# Fitting a minibinder to a YhcH/YjgK/YiaL family protein

A surface that mixes acidic, basic and nonpolar side chains poses a chemical problem: a binder must cover the greasy patches without stranding the charges beside them. This site, on a YhcH/YjgK/YiaL family protein from Negativicutes, is such a surface, built mostly from strands and loops. Its partner is a helical minibinder of 64 residues.

Target sequence: MILGHVDNLEQEGKFLPPALVKGLQYLKNNRFSEMSPGRYDIDGDALYAMVSEYETKPKAEKKPETHAVYADIQYIAAGEEVIGFGVRTAAMVVTEDRLKEKDVVFYAAVEKETEIKLSAGMYAVFFPWDVHRPGCEAGTKSTVRKVVLKVKMSQLG

Starting binder: QPFPPFEESAELLRAEYAKPKAAGKATRDEMKAKLYEILGDFTDSAQEDMAESVLERVFREAAQ

Co-folded model of the target and the binder:
Amino acid sequence: MILGHVDNLEQEGKFLPPALVKGLQYLKNNRFSEMSPGRYDIDGDALYAMVSEYETKPKAEKKPETHAVYADIQYIAAGEEVIGFGVRTAAMVVTEDRLKEKDVVFYAAVEKETEIKLSAGMYAVFFPWDVHRPGCEAGTKSTVRKVVLKVKMSQLG
Amino acid sequence: QPFPPFEESAELLRAEYAKPKAAGKATRDEMKAKLYEILGDFTDSAQEDMAESVLERVFREAAQ
Repeated sequence: MILGHVDNLEQEGKFLPPALVKGLQYLKNNRFSEMSPGRYDIDGDALYAMVSEYETKPKAEKKPETHAVYADIQYIAAGEEVIGFGVRTAAMVVTEDRLKEKDVVFYAAVEKETEIKLSAGMYAVFFPWDVHRPGCEAGTKSTVRKVVLKVKMSQLG
Repeated sequence: QPFPPFEESAELLRAEYAKPKAAGKATRDEMKAKLYEILGDFTDSAQEDMAESVLERVFREAAQ
């Protein structure tokens, strides 16, 4: 898991794979406040963005998840949210396995869950071994404009 | 199947909403169910949030 801010991309990018830097540069160079929610292809299926706007919910209403084919770059364009985080272990209980069709696995809980608070300009990178519970309230309900970049793991190797 | 672009998904939902129904207009829950038929049965949180954003747009437009 990587936590950063697009204002520091010049420094952070020196230590990141080129495919992540490409995605982070897209986040820095675009204004998402006026973009319609939906999918935007940056490099076909190798790198694409999903733009959404929603209200955060109590943590108990959100499902912890992982992906296998793609890494997430979860970016806050406006508002604030908490993303629950934990490193995946063999002891974690899978509640739904949709990996084949939708590249997602859901879990019952996150052991020793760390709460990561994000606000505008901040991003978090979740690799396949990073269990994440996005969209949680950061104290109170917030309207969030989120950009999730999907970076195909084959681009990072 | 790749997730359709926002505008194509919105167009499919508008067309579904315009269909005549014996009980009047489709409900938000019926339109949400239709959207998930278009997208497939299994979505991650990012796809689900994006789908809800599309649904909100279609209903906001219909109210005007």

Every structure and binding outcome here is computed, not measured. Each round mutates the running best, initially the starting binder.

## Round 1: Asp44Arg

Compare the Asp44Arg variant with the running best: which is predicted to bind more tightly?

The running best. In the binder loop before helix 3, Asp44 lies against target His67 and Val104 and forms a salt bridge with target Lys150, despite sitting near the like-charged target Glu65. The variant has no reliable pose. Arginine may be too long here, or be repelled by the lysine.

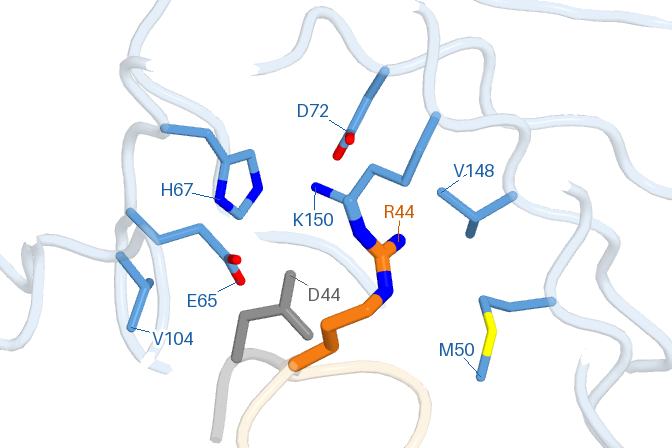
Asp44Arg, with the old side chain gray, the new one orange, and target residues including Glu65, His67 and Lys150 blue. Throughout, dashed lines are the polar contacts of just the one model drawn; the discussion ignores those that don't recur across predictions.

## Round 2: Ser45Tyr

Weaker or stronger in the prediction: the binder with Ser45Tyr?

Weaker. Ser45, in binder helix 3, hydrogen-bonds to target Glu65 through both backbone and side chain. With tyrosine, the binder cannot be placed with confidence. The hydroxyl remains, but the ring probably holds it too far out to replace serine's.

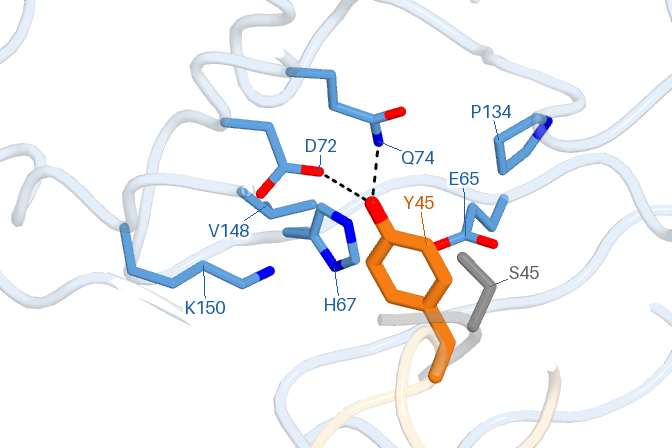
Ser45Tyr, with target Glu65, His67 and Pro134.

## Round 3: Ala46Asp

Is Ala46Asp tolerated without loss of predicted affinity?

Yes, with little change, and it is not carried forward. Ala46, in helix 3, touches target Met50 and Val148. Aspartate keeps the valine contact and hydrogen-bonds to target Gln74, but approaches the target's acidic Glu65 and Asp72. Repulsion may offset the new bond and the packing gained elsewhere.

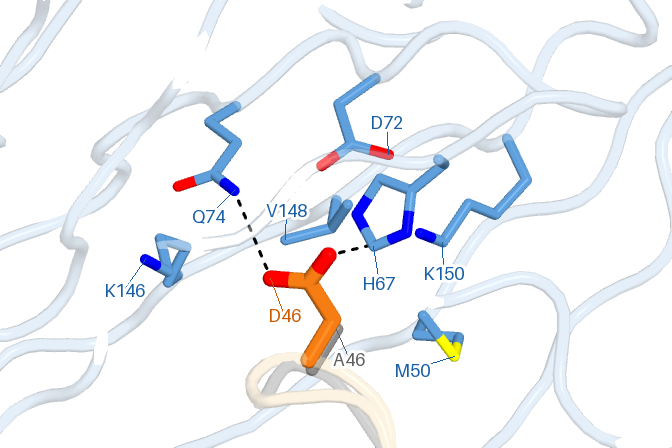
Ala46Asp, with target Met50, Asp72, Gln74 and Val148.

## Round 4: Ser53Lys

Which is expected to bind more tightly, the Ser53Lys variant or the running best?

The running best. Binder Ser53, in helix 3, rests on target Pro37 and hydrogen-bonds to the backbone of target Glu53. Lysine leaves the pose uncertain, perhaps because this close approach to the target's backbone needs a short side chain.

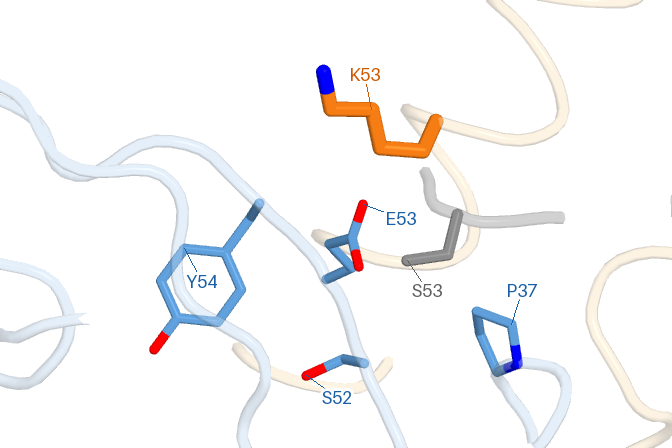
Ser53Lys, with target Pro37, Ser52, Glu53 and Tyr54.

## Round 5: Asp41Glu

Does Asp41Glu make modelled binding weaker or stronger?

Neither, so Asp41 stays. This binder loop residue only grazes target Arg98, and glutamate does the same. Its extra methylene preserves the charge without reaching a new partner.

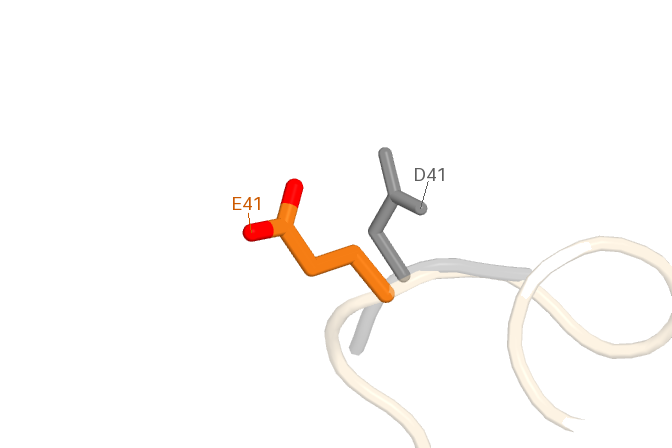
Asp41Glu, with the old binder laid onto the new pose and no target residue near enough to draw.

## Round 6: Ser45Phe

Is Ser45Phe tolerated without loss of computed affinity?

No, affinity is predicted to fall. Phenylalanine lacks the hydroxyl that links this helix 3 position to target Glu65, and no dependable pose emerges. Together with tyrosine, it suggests that an aromatic ring is a poor substitute for a small hydrogen-bond donor here.

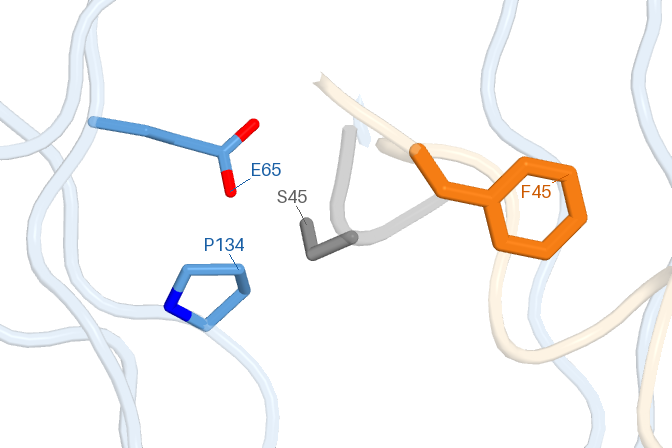
Ser45Phe, with the variant laid onto the earlier design's pose beside target Glu65 and Pro134.

## Round 7: Phe42Trp

Compare the Phe42Trp variant with the running best: which has the tighter predicted binding?

Neither; they look equivalent, and the mutation is dropped. Phe42, in the binder loop, just brushes target Arg98, while tryptophan makes no consistent target contact. The larger ring apparently finds nothing to cover.

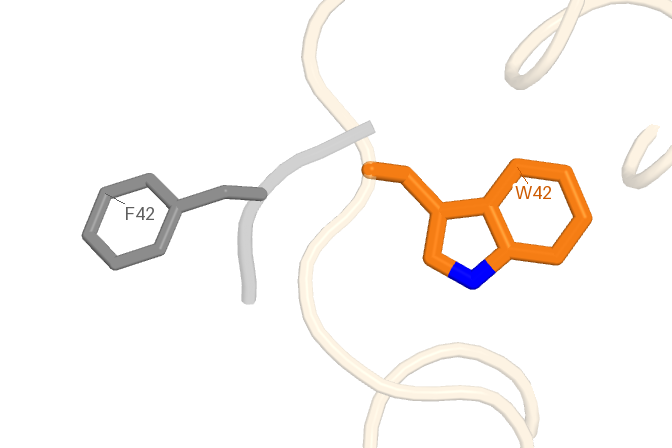
Phe42Trp, with the old binder laid onto the new pose and no target residue within drawing range.

## Round 8: Gln47Asp

Weaker or stronger, as modelled: the binder with Gln47Asp?

Stronger, and it becomes the running best. Gln47, in helix 3, lies against target Met50, which the shorter aspartate hardly reaches. Elsewhere, binder Glu48 gains a salt bridge with target Lys62 and binder Ser45 meets target Pro134. Binder Phe6 loses target Ser36, however, and binder Lys32 nears the like-charged target Lys57. The benefit may come from how the helix settles overall.

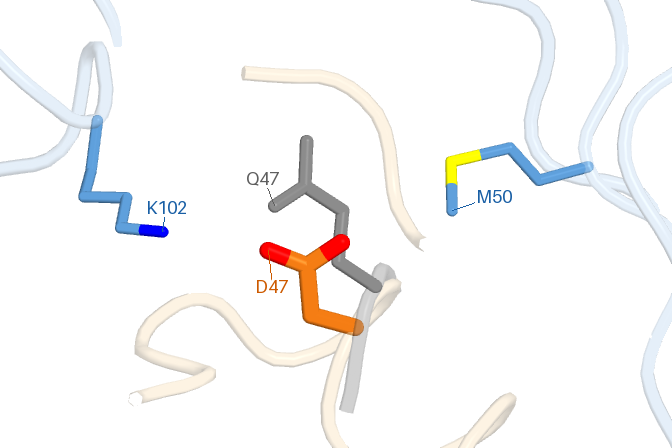
Gln47Asp, with target Met50 and Lys102.

## Round 9: Met50Phe

Can the binder take Met50Phe without losing predicted affinity?

Yes, affinity looks unchanged, and the running best stands. Binder Met50, in helix 3, covers target Pro37, Gly38 and Met50. Phenylalanine keeps the proline and glycine but loses the methionine, while binder Phe6 regains target Ser36. Either nonpolar side chain seems to suit this patch.

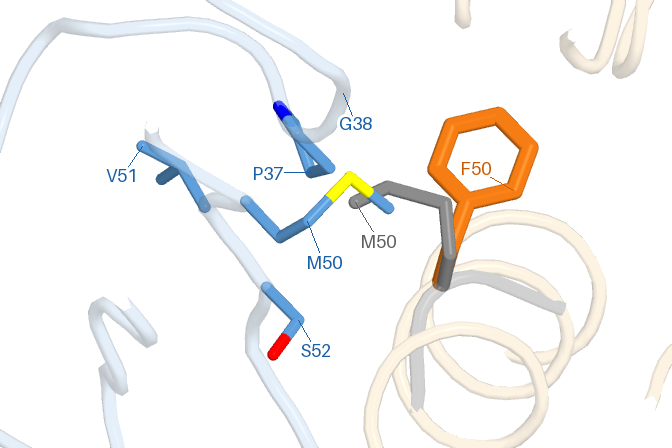
Binder Met50Phe, with target Pro37, Gly38 and Met50.

## Round 10: Asp44Tyr

Which is computed to hold the target more tightly, the Asp44Tyr variant or the running best?

The running best, by a wide margin. Tyrosine removes the loop carboxylate that pairs with target Lys150, and the complex has no trustworthy pose. A rigid ring may not fit where aspartate nestles against target His67 and Val104.

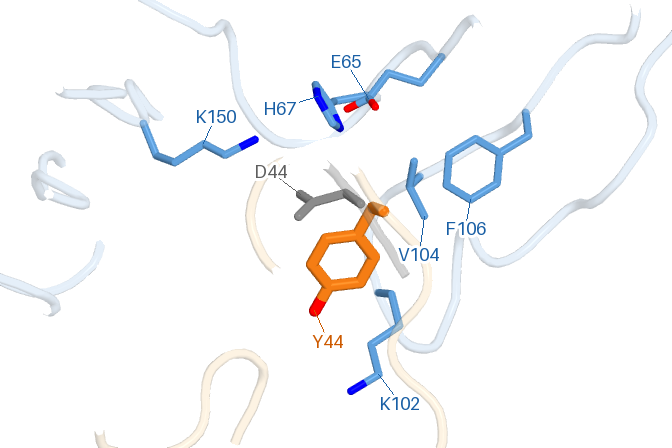
Asp44Tyr, with target Glu65, His67, Val104 and Lys150.

## Round 11: Asp49Arg

Is the binder with Asp49Arg expected to be weaker or stronger?

Weaker. Asp49, in helix 3, leans on target Tyr54, whereas the arginine variant cannot be positioned reliably. A longer, positive side chain plausibly sits poorly near target Lys62 and Lys146.

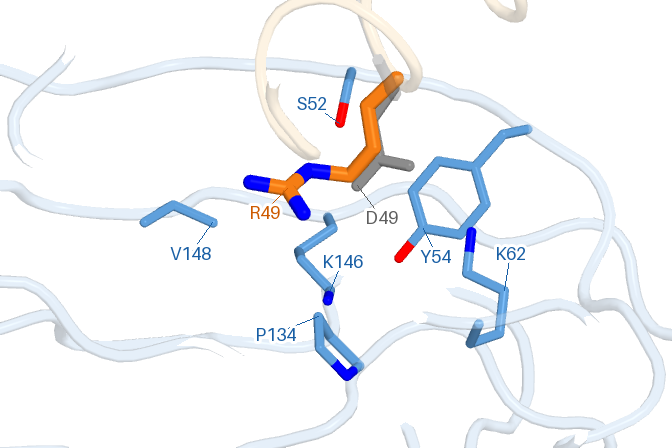
Asp49Arg, with target Tyr54, Lys62 and Lys146.

## Round 12: Glu56Leu

Is Glu56Leu tolerated without loss of modelled affinity?

Yes, predicted affinity even improves, and the mutation is kept. Glu56, in helix 3, has no lasting target contact, but leucine rests against target Glu53. It probably covers that glutamate's nonpolar stem while removing a negative charge from an acidic neighbourhood.

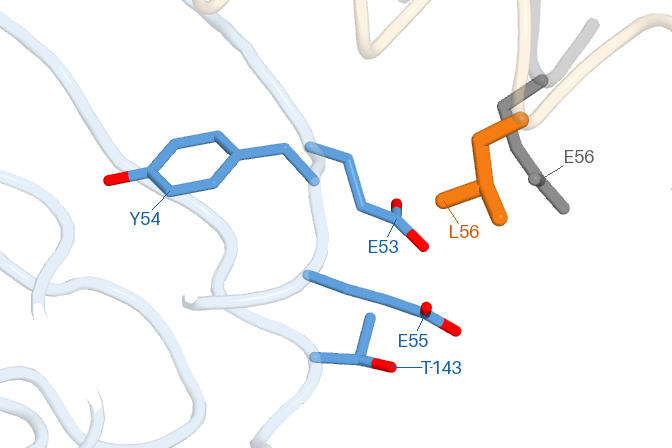
Glu56Leu, with target Glu53, Tyr54, Glu55 and Thr143.

## Round 13: Lys32Arg, Phe42Val and Met50Phe

Compare the variant carrying Lys32Arg, Phe42Val and Met50Phe with the running best: which is predicted to bind more tightly?

The variant, so all three mutations carry forward. Binder position 32, in helix 2, remains near the like-charged target Lys57. Loop position 42 has no stable target contact before or after. In helix 3, Phe50 again covers target Pro37 and Gly38 and gives up target Met50.

Elsewhere, binder Arg28 and Asp47 gain salt bridges with target Glu55 and Lys102 respectively, and binder Leu56 reaches target Glu55. Binder Glu7 loses its hydrogen bond to target Ser36, and binder Asp44 its bridge to target Lys150. No single mutation can be credited, and Met50Phe alone makes little difference in round 9.

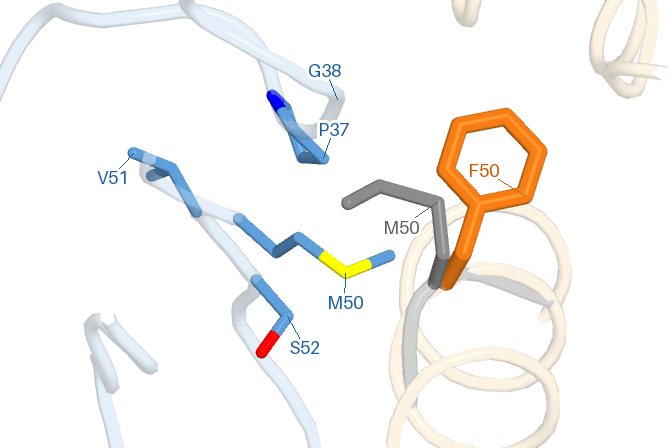
Met50Phe from the combined variant, with target Pro37, Gly38 and Met50.

## Round 14: Asp44Gly

Weaker or stronger in the computation: the binder with Asp44Gly?

Neither, and Asp44 remains. The loop aspartate now touches target Val104 and lies near target Glu65, with no salt bridge. Glycine only skims these residues and target Phe106. Meanwhile, binder Asp41 meets target Lys102 and binder Thr43 hydrogen-bonds to target Arg98. These gains, with reduced repulsion, may balance the lost packing.

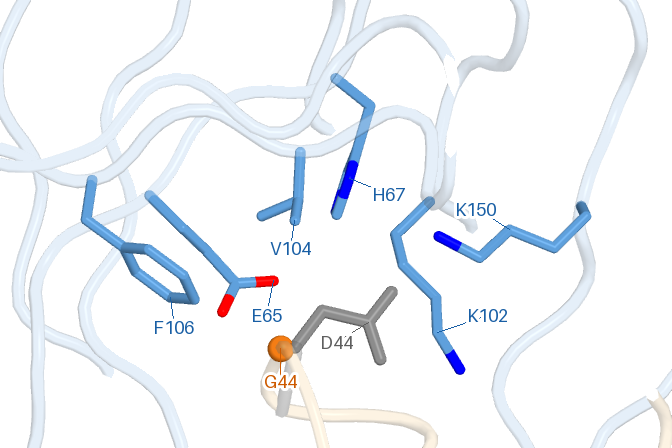
Asp44Gly, with target Glu65, Val104 and Phe106.

## Round 15: Asp44Leu

Is Asp44Leu tolerated without loss of expected affinity?

No, predicted affinity drops. Leucine keeps the loop's contact with target Val104 and adds target Lys102. However, binder Thr43 loses that lysine, and binder Ser45 loses both its backbone hydrogen bond to target Glu65 and its contact with target Pro134. The branched, nonpolar side chain seems to fit at its neighbours' expense.

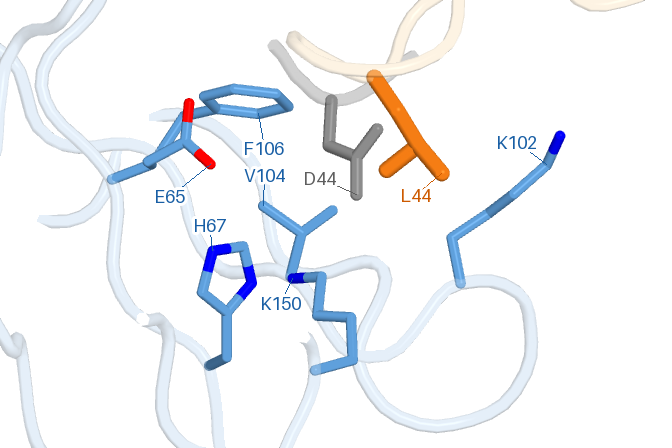
Asp44Leu, with target Glu65, Lys102 and Val104.

## Round 16: Asp49Leu

Which binds more tightly in the prediction, the Asp49Leu variant or the running best?

The running best. Its Asp49, in helix 3, touches target Tyr54 and now also forms a salt bridge with target Lys146. Leucine preserves only the tyrosine contact. Since arginine also fares worse, negative charge appears to matter here.

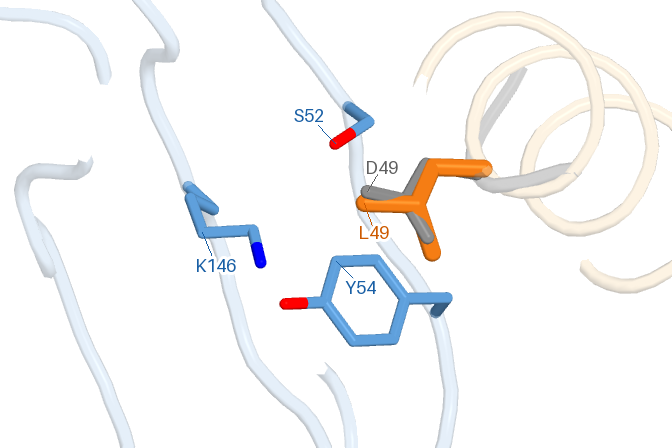
Asp49Leu, with target Ser52, Tyr54 and Lys146.

## Round 17: Pro20Ala

Does Pro20Ala make predicted binding weaker or stronger?

Stronger, and the variant becomes the running best. Neither residue at this helix 1 position contacts the target consistently, and binder Arg60 loses a hydrogen bond to target Thr143, so the contacts do not explain the gain. Alanine may steady the helix by supplying the backbone NH that proline lacks.

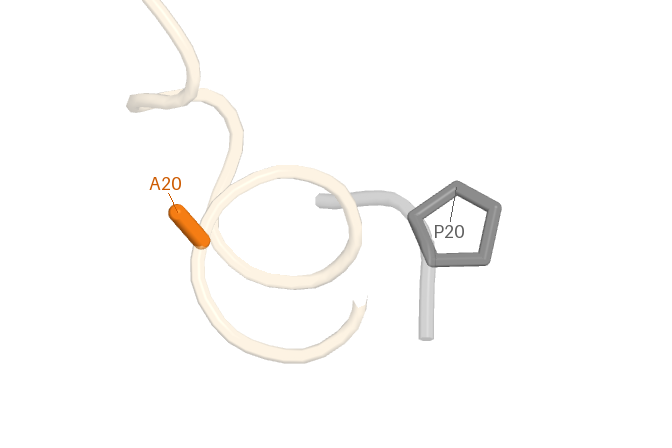
Pro20Ala, with the old binder laid onto the new pose and no target residue close enough to show.

## Round 18: Asp44Gln

Is Asp44Gln tolerated without loss of predicted affinity?

Yes, it is about unchanged, and the mutation is not kept. Glutamine removes the loop's charge near target Glu65, retains target Val104 and adds target His67. It hydrogen-bonds to target Lys150 and the backbones of target Lys102 and Asp103. Binder Asp41 also meets target Lys102, but binder Thr43 loses target Arg98 and Phe106, which may cancel the gains.

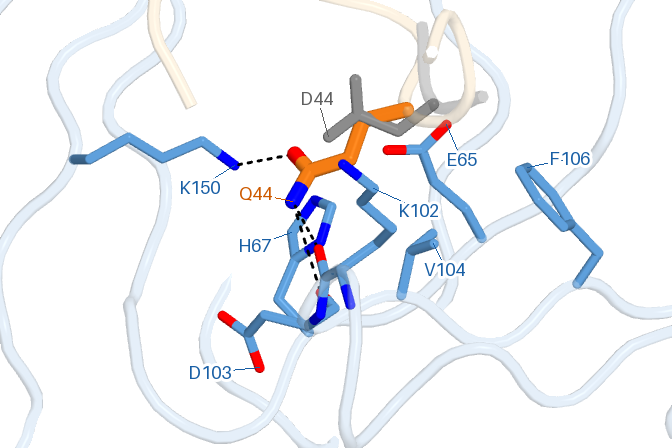
Asp44Gln, with target His67, Lys102, Asp103, Val104 and Lys150.

## The overall best design

The design from round 17 carries Pro20Ala, Lys32Arg, Phe42Val, Gln47Asp, Met50Phe and Glu56Leu. The predictions rank it far above the starting binder.

Final sequence: QPFPPFEESAELLRAEYAKAKAAGKATRDEMRAKLYEILGDVTDSADEDFAESVLLRVFREAAQ

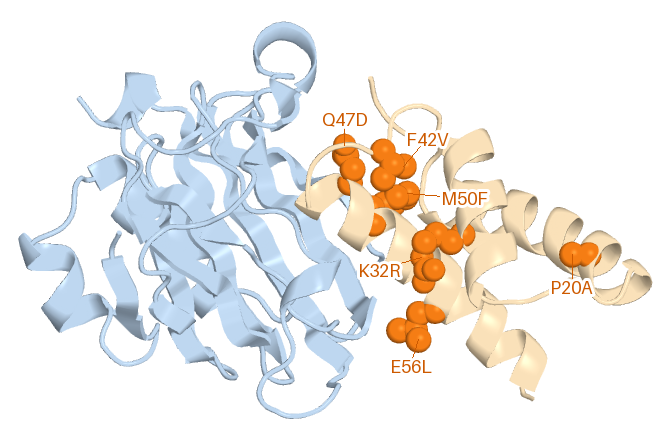
The final complex, with the target pale blue, the binder pale orange and side chains that differ from the start as orange spheres.

## What this target wants from a binder

The predictions favor an interface carried by binder helix 3 and the preceding loop. Small polar residues suit the close approaches: binder Ser45 at target Glu65, and binder Ser53 at the backbone of target Glu53. Nonpolar residues suit binder position 50, where methionine or phenylalanine covers target Pro37 and Gly38, and position 56, where leucine lies across target Glu53 and Glu55.

Complementary charges surround these contacts. In the final model, binder Asp41, Asp47, Glu48, Glu52 and Arg60 pair with target Arg98, Lys102, Lys62, Lys57 and Glu53 respectively, although the last three pairs are not tested by mutation. Aspartate is also favored at binder position 49, against target Tyr54. In the loop, binder Thr43 rests on target Arg98, Lys102 and Phe106, while neighbouring position 44 accepts aspartate, glycine or glutamine.

On the binder, the predictions argue against arginine, leucine and especially tyrosine at 44, aromatic rings at 45, arginine or leucine at 49, and lysine at 53. Away from the interface, they favor alanine over proline at 20.